User: The target is a ribosomal protein eL8/eL30/eS12/Gadd45 domain-containing protein from a Candidatus Woesearchaeota archaeon.

Target sequence: MVAITTVIKDKKKLVFGKAETLRILKEGKLAEVFLTTNLNDKESYKRLAALTDTKVNVIKQTNDELGALCRKPYAISIIGLKK

Starting nanobody, numbered sequentially along the chain: QVQLVESGGGSVQAGGSLRLSCAASGNISGIRAMGWFRQAPGKEREGVAALHVKYLVPYYADSVKGRFTVSLDNAKNTVYLQMNSLKPEDTALYYCAANEGLGGYNVLDAGGYYYWGQGTQVTVSA

The predicted pose of the binder on its target:
Amino acid sequence: MVAITTVIKDKKKLVFGKAETLRILKEGKLAEVFLTTNLNDKESYKRLAALTDTKVNVIKQTNDELGALCRKPYAISIIGLKK
Amino acid sequence: QVQLVESGGGSVQAGGSLRLSCAASGNISGIRAMGWFRQAPGKEREGVAALHVKYLVPYYADSVKGRFTVSLDNAKNTVYLQMNSLKPEDTALYYCAANEGLGGYNVLDAGGYYYWGQGTQVTVSA
Repeated sequence: MVAITTVIKDKKKLVFGKAETLRILKEGKLAEVFLTTNLNDKESYKRLAALTDTKVNVIKQTNDELGALCRKPYAISIIGLKK
Repeated sequence: QVQLVESGGGSVQAGGSLRLSCAASGNISGIRAMGWFRQAPGKEREGVAALHVKYLVPYYADSVKGRFTVSLDNAKNTVYLQMNSLKPEDTALYYCAANEGLGGYNVLDAGGYYYWGQGTQVTVSA
């Protein structure tokens, strides 16, 4: 998978935030999930992703940095990429 | 432990321009965002513009988009607010603010900011 800065250029296939990403992850409809470095309990998300064959990328950015990269006025802890 | 000092305020006629400066000093390595807020008499303090300092991503209130530009000079640790096409409703005390993370707040929400300057007055006459 390409760098997070490339993935976020086309936001149409992206899901933003913990709640929405977790819901779609459980449905098995994500190709990849991106976890910020300061996300608590990353292991729970890795286990769920493994159950649905979803690729996991732990990125170097914090939630406020990912929010800024996505040009959102708030922090973002997780992004999902739809299949 | 962070000090913010604003300058550049003043009086100008409608349609004019001003440039505000905010110099940051002290233990500034932890600052994640810097922003400009304003408060007119009898009104609540409102976010005007903000900048994420690492990625230099700007944010603007709808009322100032296209007229105001926020920027940062890393060498001087100074954030600027270029204000063009000023209107009488822009009259306010303008504050510089900084935070060490949004903590769940919108970047233009004053509640997310811990460090504040003393303010600089901007007055726009008709």

Expert: Every structure and every effect on binding described here comes from computation, not experiment.

User: Tighter or looser binding after His52→Leu and Asn106→Ser in the nanobody?

Expert: Much looser, by prediction. In the parent, His52 in CDR2 rests against the target's helical Glu65 and Ala68, and Asn106 in CDR3 against Pro73 in a target loop. The variant cannot be placed reliably, so neither change can be singled out. The starting design remains the parent.

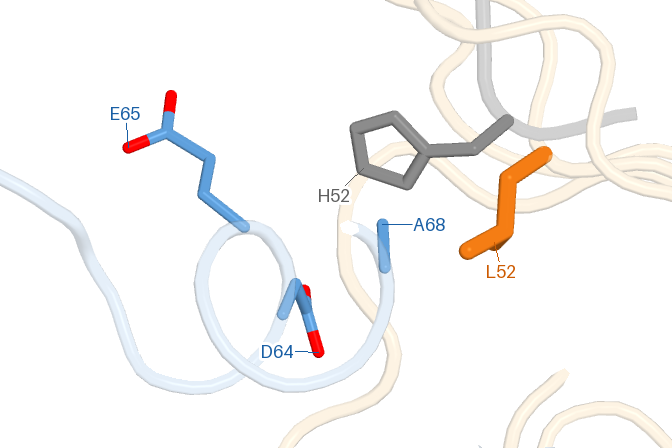
His52→Leu near target Asp64, Glu65 and Ala68, with the old side chain gray, the new one orange and target residues blue. Here and below, any dashes link polar atoms that lie close in one sampled model; the text follows the consensus of the predictions, so the two can differ.

User: Is the variant with Arg32→Asn, Pro58→Tyr and Asn106→Phe worse at binding than the parent?

Expert: Yes, it is predicted to be far worse. The parent's Arg32, in CDR1, forms a salt bridge with target Asp64, while Pro58 only grazes target Arg71. The variant removes that charge and adds two bulky rings, but with no dependable pose the cause stays open.

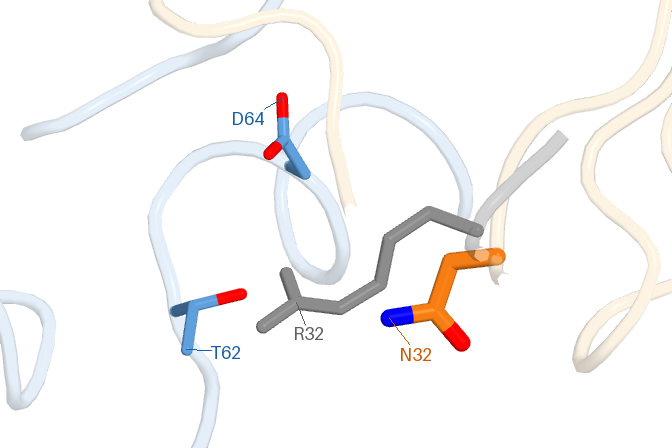
Arg32→Asn beside target Thr62 and Asp64.

User: Should Tyr59→Ala, Leu102→Pro and Tyr105→Asn together be considered a gain-of-binding variant?

Expert: No, it loses heavily in the prediction. The parent's Tyr59 lies against target Lys72 and Pro73 and hydrogen-bonds to the Lys72 backbone. Leu102 meets target Tyr74, and Tyr105 just brushes the same loop. Stripping away so much nonpolar surface may be why no convincing complex emerges.

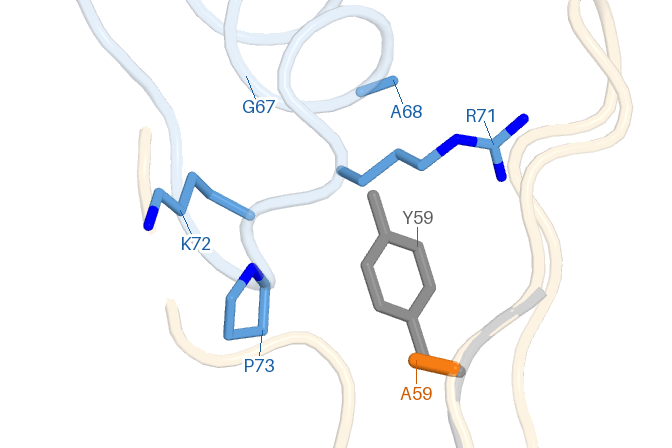
Tyr59→Ala overlaid on the parent's pose, near target Arg71, Lys72 and Pro73.

User: Tighter or looser with Tyr59→Ser, Tyr105→Trp and Val107→Ala?

Expert: Far looser, as modelled. The parent's Val107 sits against target Pro73 and makes a backbone-to-backbone hydrogen bond with it. Alanine could keep that bond but offers less surface, and serine lacks the ring of Tyr59. The binding mode becomes uncertain, so what Trp105 does is unknown.

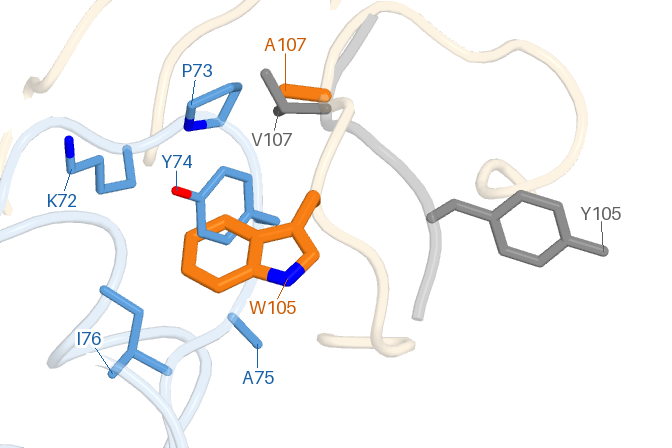
Tyr105→Trp and Val107→Ala overlaid on the parent's pose, near target Pro73 and Tyr74.

User: Does a variant with Arg32→Tyr, Lys54→Asn and Tyr59→Val bind worse than the parent?

Expert: Yes, the computed binding is far worse, with no trustworthy pose. The parent's Lys54 pairs with target Glu65, as Arg32 does with Asp64. Both salt bridges to this acidic helix are given up along with the ring at 59, so their separate costs are unclear.

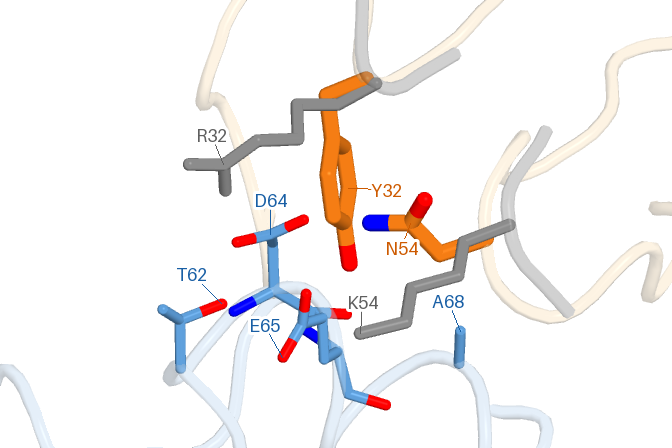
Arg32→Tyr and Lys54→Asn overlaid on the parent's pose, near target Asp64 and Glu65.

User: Do His52→Phe, Val57→Thr and Gly101→Arg make a gain-of-binding variant?

Expert: No, a large loss is predicted. The parent's Val57 nestles against target Ala68 and Arg71, and Gly101 has no lasting contact. Threonine swaps a methyl for a hydroxyl, which might suit that spot poorly, but the variant has no settled pose to check this against.

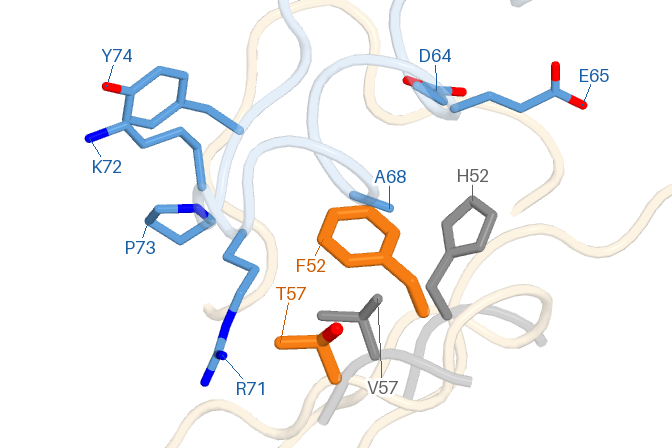
His52→Phe and Val57→Thr near target Glu65, Ala68 and Arg71.

User: Tighter or looser after Tyr55→Phe, Tyr59→Ser and Leu102→Ala?

Expert: Much looser, the prediction says, and the placement is again unreliable. The parent's Tyr55 covers target Glu65 and Leu69. Phenylalanine keeps that ring, whereas the other changes cut back side chains touching the target's Lys72 to Tyr74 stretch. They are plausible culprits, though untested singly.

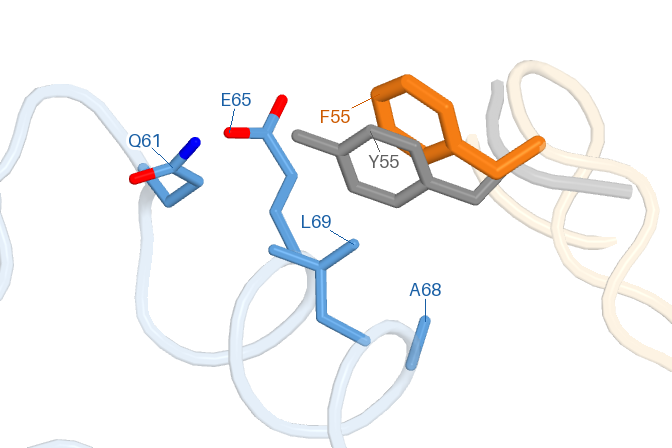
Tyr55→Phe overlaid on the parent's pose, near target Gln61, Glu65 and Leu69.

User: Is the Arg32→Ser variant worse at binding than the parent?

Expert: No, it is predicted to be better, and it becomes the parent. Arginine lay against target Asp64 in a salt bridge, while serine hardly reaches it, so the contacts do not explain the gain. Perhaps the long side chain costs more to accommodate than its charge repays. Either way, this salt bridge is dispensable.

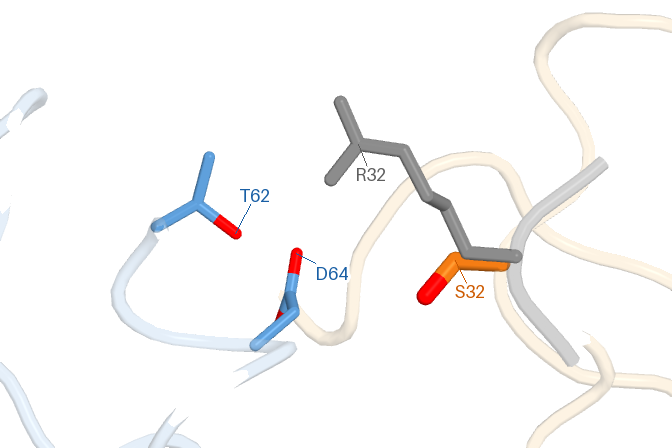
Arg32→Ser beside target Thr62 and Asp64.

User: Should Gly101→Arg, Asn106→Thr and Leu108→Tyr count as a gain-of-binding variant?

Expert: Yes, it gains predicted binding, and all three changes carry forward. Leu108 had no lasting contact, but Tyr108 settles against target Pro73, and aromatic rings often pair well with proline. Thr106 touches Pro73 as asparagine did, and Arg101, like glycine, only skims target Asp64. The binder's Ser32 also gains a hydrogen bond to Asp64. Tyr108 is an appealing explanation, but it is not isolated.

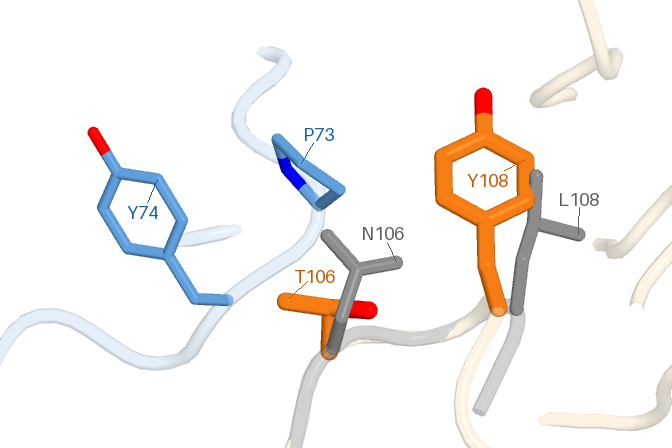
Asn106→Thr and Leu108→Tyr beside target Pro73 and Tyr74.

User: Tighter or looser with Val57→Leu, Tyr59→Phe and Tyr108→His?

Expert: Far looser, by computation. Leu57 keeps valine's contacts with target Ala68 and Arg71. Phe59 gives up the hydrogen bond to the target's Lys72 backbone but lies along Arg71, Lys72 and Pro73. His108 loses hold of Pro73. The loss could come from any of these, including a poorer fit for the larger leucine.

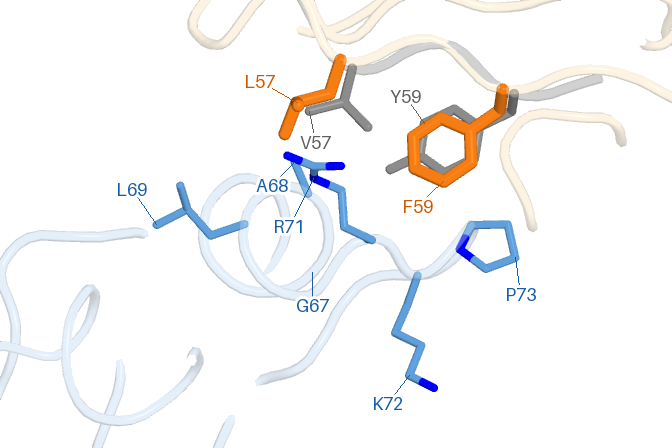
Tyr59→Phe and Val57→Leu near target Ala68, Arg71, Lys72 and Pro73.

User: Is the Ala110→Pro variant a worse binder than the parent?

Expert: No, it is predicted to be about equivalent. Neither residue at this CDR3 position keeps contact with the target, and the stiffer backbone seems to matter little. The parent keeps alanine.

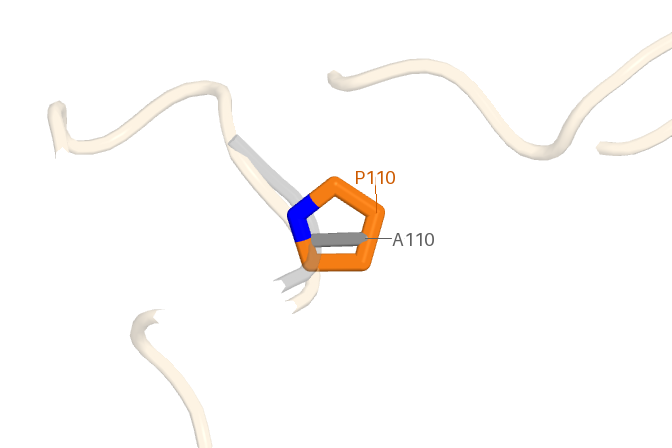
Ala110→Pro, with no target residue close enough to be drawn.

User: Is His52→Phe with Tyr59→Phe a gain-of-binding variant?

Expert: Yes, it gains in the prediction and becomes the parent. His52 touched only target Ala68 in the outgoing parent, while Phe52 spans Asp64 and Ala68. Phe59 loses the backbone hydrogen bond but adds target Arg71 to its contacts with Lys72 and Pro73. Elsewhere, Ser32 closes in on Asp64, and Tyr55 gains a hydrogen bond to target Gln61.

Nonpolar rings may suit the exposed methyl of Ala68 and the carbon stems of Arg71 and Lys72. Both changes appeared earlier in poor variants, so a losing combination need not condemn each member.

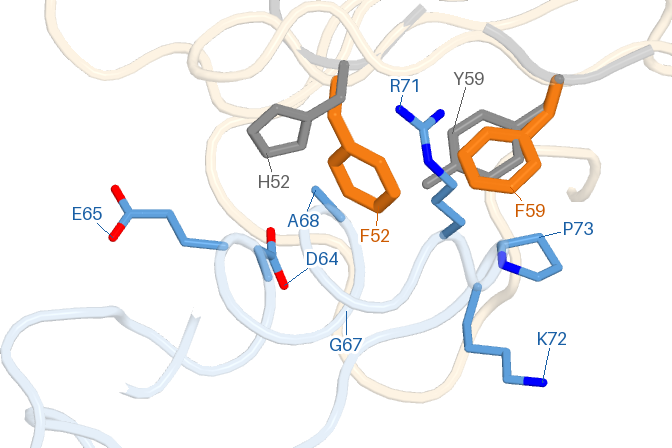
Tyr59→Phe and His52→Phe near target Asp64, Ala68, Arg71, Lys72 and Pro73.

User: Tighter or looser after Tyr55→His, Phe59→Pro and Tyr108→Met?

Expert: Much looser, as predicted, with no credible pose. The parent's Tyr55 bonds to target Gln61 and covers Glu65 and Leu69, while Phe59 and Tyr108 both meet Pro73. Replacing all these large rings probably removes too much packing, and proline may also distort the binder's backbone.

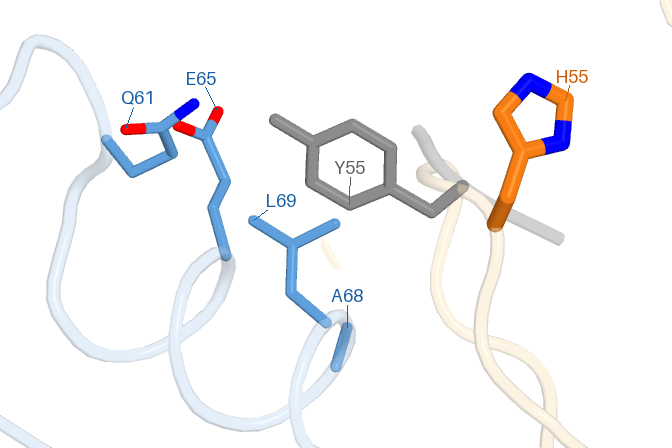
Tyr55→His overlaid on the parent's pose, near target Gln61, Glu65 and Leu69.

User: Is the Phe59→Tyr variant worse at binding than the parent?

Expert: Yes, it is computed to be worse. Tyrosine keeps the contacts with target Arg71, Lys72 and Pro73 and restores the hydrogen bond to the Lys72 backbone. Since only a hydroxyl differs, this isolates a preference for phenylalanine in this parent. The bond may not repay the cost of taking that hydroxyl out of water.

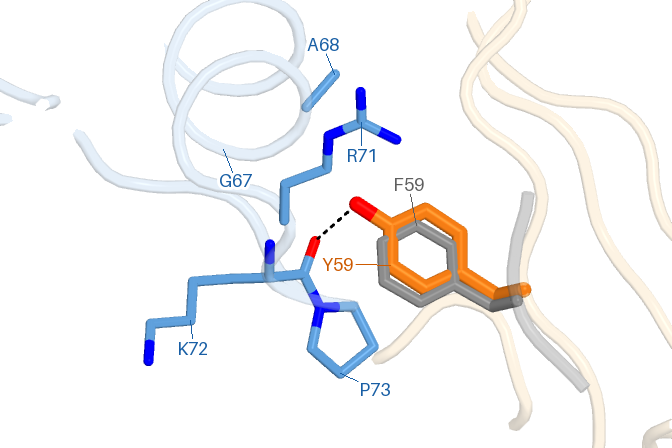
Phe59→Tyr beside target Arg71, Lys72 and Pro73.

User: Should Phe59→Met with Leu102→Gln be considered a gain-of-binding variant?

Expert: No, it suffers a large predicted loss and finds no reliable placement. The parent's Leu102 leans on target Tyr74 and hydrogen-bonds to Asp64 through its own backbone. Glutamine is more polar, and methionine lacks the flat face that Phe59 presents to the target loop. Either could be responsible.

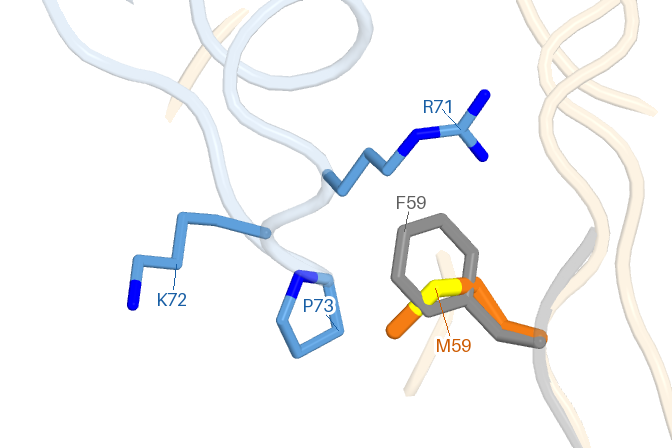
Phe59→Met overlaid on the parent's pose, near target Arg71, Lys72 and Pro73.

User: Tighter or looser with Phe59→Tyr and Gly111→Arg?

Expert: Looser, in the model. Tyr59 again bonds to the target's Lys72 backbone, while Tyr55 loses its bond to target Gln61. Position 111 stays clear of the target with either residue. The result resembles Phe59→Tyr alone, with no sign that the added charge helps.

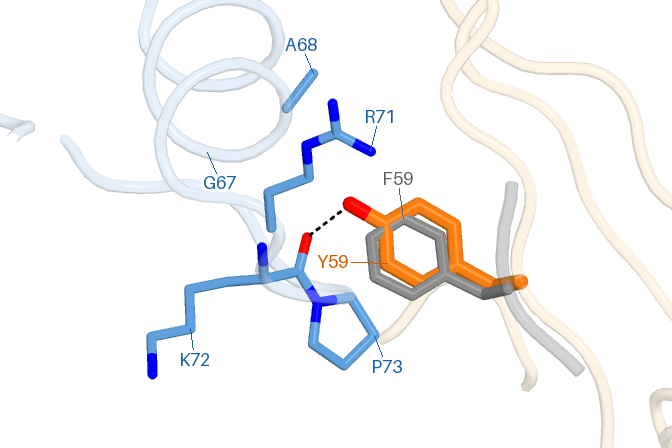
Phe59→Tyr near target Ala68, Arg71, Lys72 and Pro73.

User: Is the variant with Phe59→Tyr, Thr106→Ser and Tyr108→Leu worse than the parent?

Expert: Yes, its predicted binding is far worse. Tyr59 regains its hydrogen bond, and Ser106 only brushes target Pro73, as threonine does in this parent. Leu108 loses the Pro73 contact, and Val57 no longer rests on target Arg71. The drop exceeds that of Phe59→Tyr alone, which suggests that Tyr108 matters, though Ser106 may share the blame.

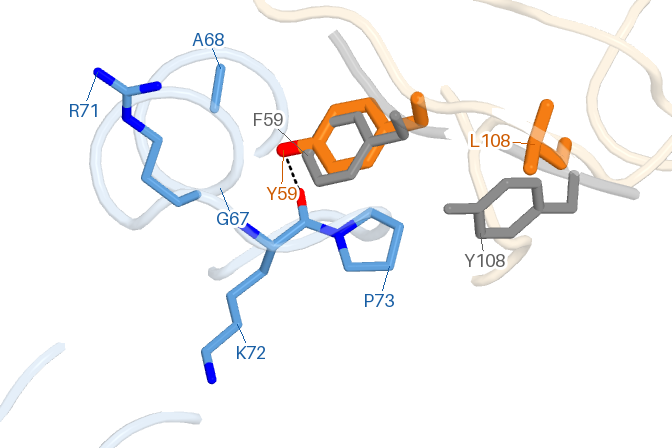
Phe59→Tyr and Tyr108→Leu near target Arg71, Lys72 and Pro73.

User: Is Leu102→Trp a gain-of-binding variant?

Expert: No, it loses predicted binding. Tryptophan spreads beyond target Tyr74 to Asp64, Ala68, Pro73 and Ala75, and Phe52 picks up target Glu65. However, the backbone bond from 102 to Asp64 disappears, as do Ser32's hold on Asp64 and Tyr55's bond to target Gln61. The bulky ring seems to gain surface by nudging its neighbours out of place.

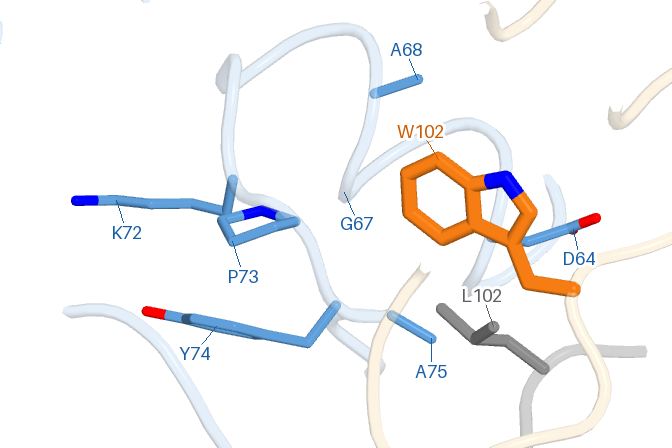
Leu102→Trp among target Asp64, Ala68, Pro73, Tyr74 and Ala75.

User: Which design comes out best, and what does this target want from a binder?

Expert: The best carries Arg32→Ser, His52→Phe, Tyr59→Phe, Gly101→Arg, Asn106→Thr and Leu108→Tyr. It is predicted to bind far better than the start, with moderate confidence in the modelled interface.

Final sequence: QVQLVESGGGSVQAGGSLRLSCAASGNISGISAMGWFRQAPGKEREGVAALFVKYLVPFYADSVKGRFTVSLDNAKNTVYLQMNSLKPEDTALYYCAANERLGGYTVYDAGGYYYWGQGTQVTVSA

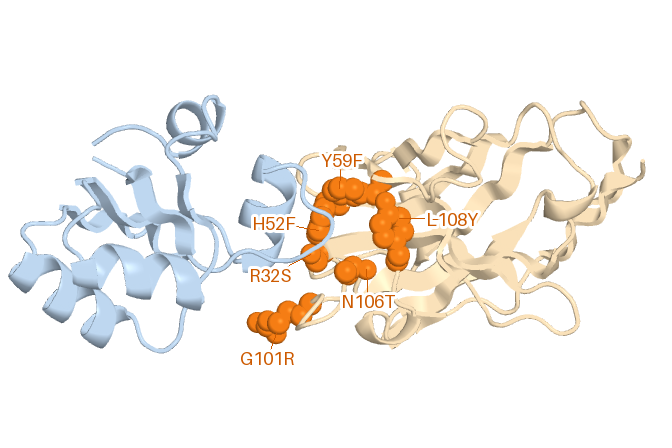
The whole final complex, with the target pale blue, the binder pale orange and the side chains that differ from the start as orange spheres.

Along the target's loop from Arg71 to Tyr74, the predictions favor aromatic and nonpolar side chains. The binder's Phe59, Val107 and Tyr108 gather around Pro73, with Val107 adding a backbone hydrogen bond, and the medium-sized Leu102 meets Tyr74.

At the target's helix, they favor a small polar Ser32 beside Asp64 and a ring, Phe52, across Asp64 and Ala68. The best design also retains Lys54 paired with Glu65, Tyr55 covering Leu69 and bonding to Gln61, and Val57 against Ala68 and Arg71. Those three, like Val107, were only changed in combinations, so their individual needs are less certain.

The predictions argue against arginine at 32, tyrosine at 59 and tryptophan at 102, each compared directly, even though each offers extra contacts. Variants that remove the ring at 59 or replace Tyr108 also fare badly, always alongside other changes. Overall, the predictions favor well-fitted packing that preserves the hydrogen bonds to target Asp64 and Gln61.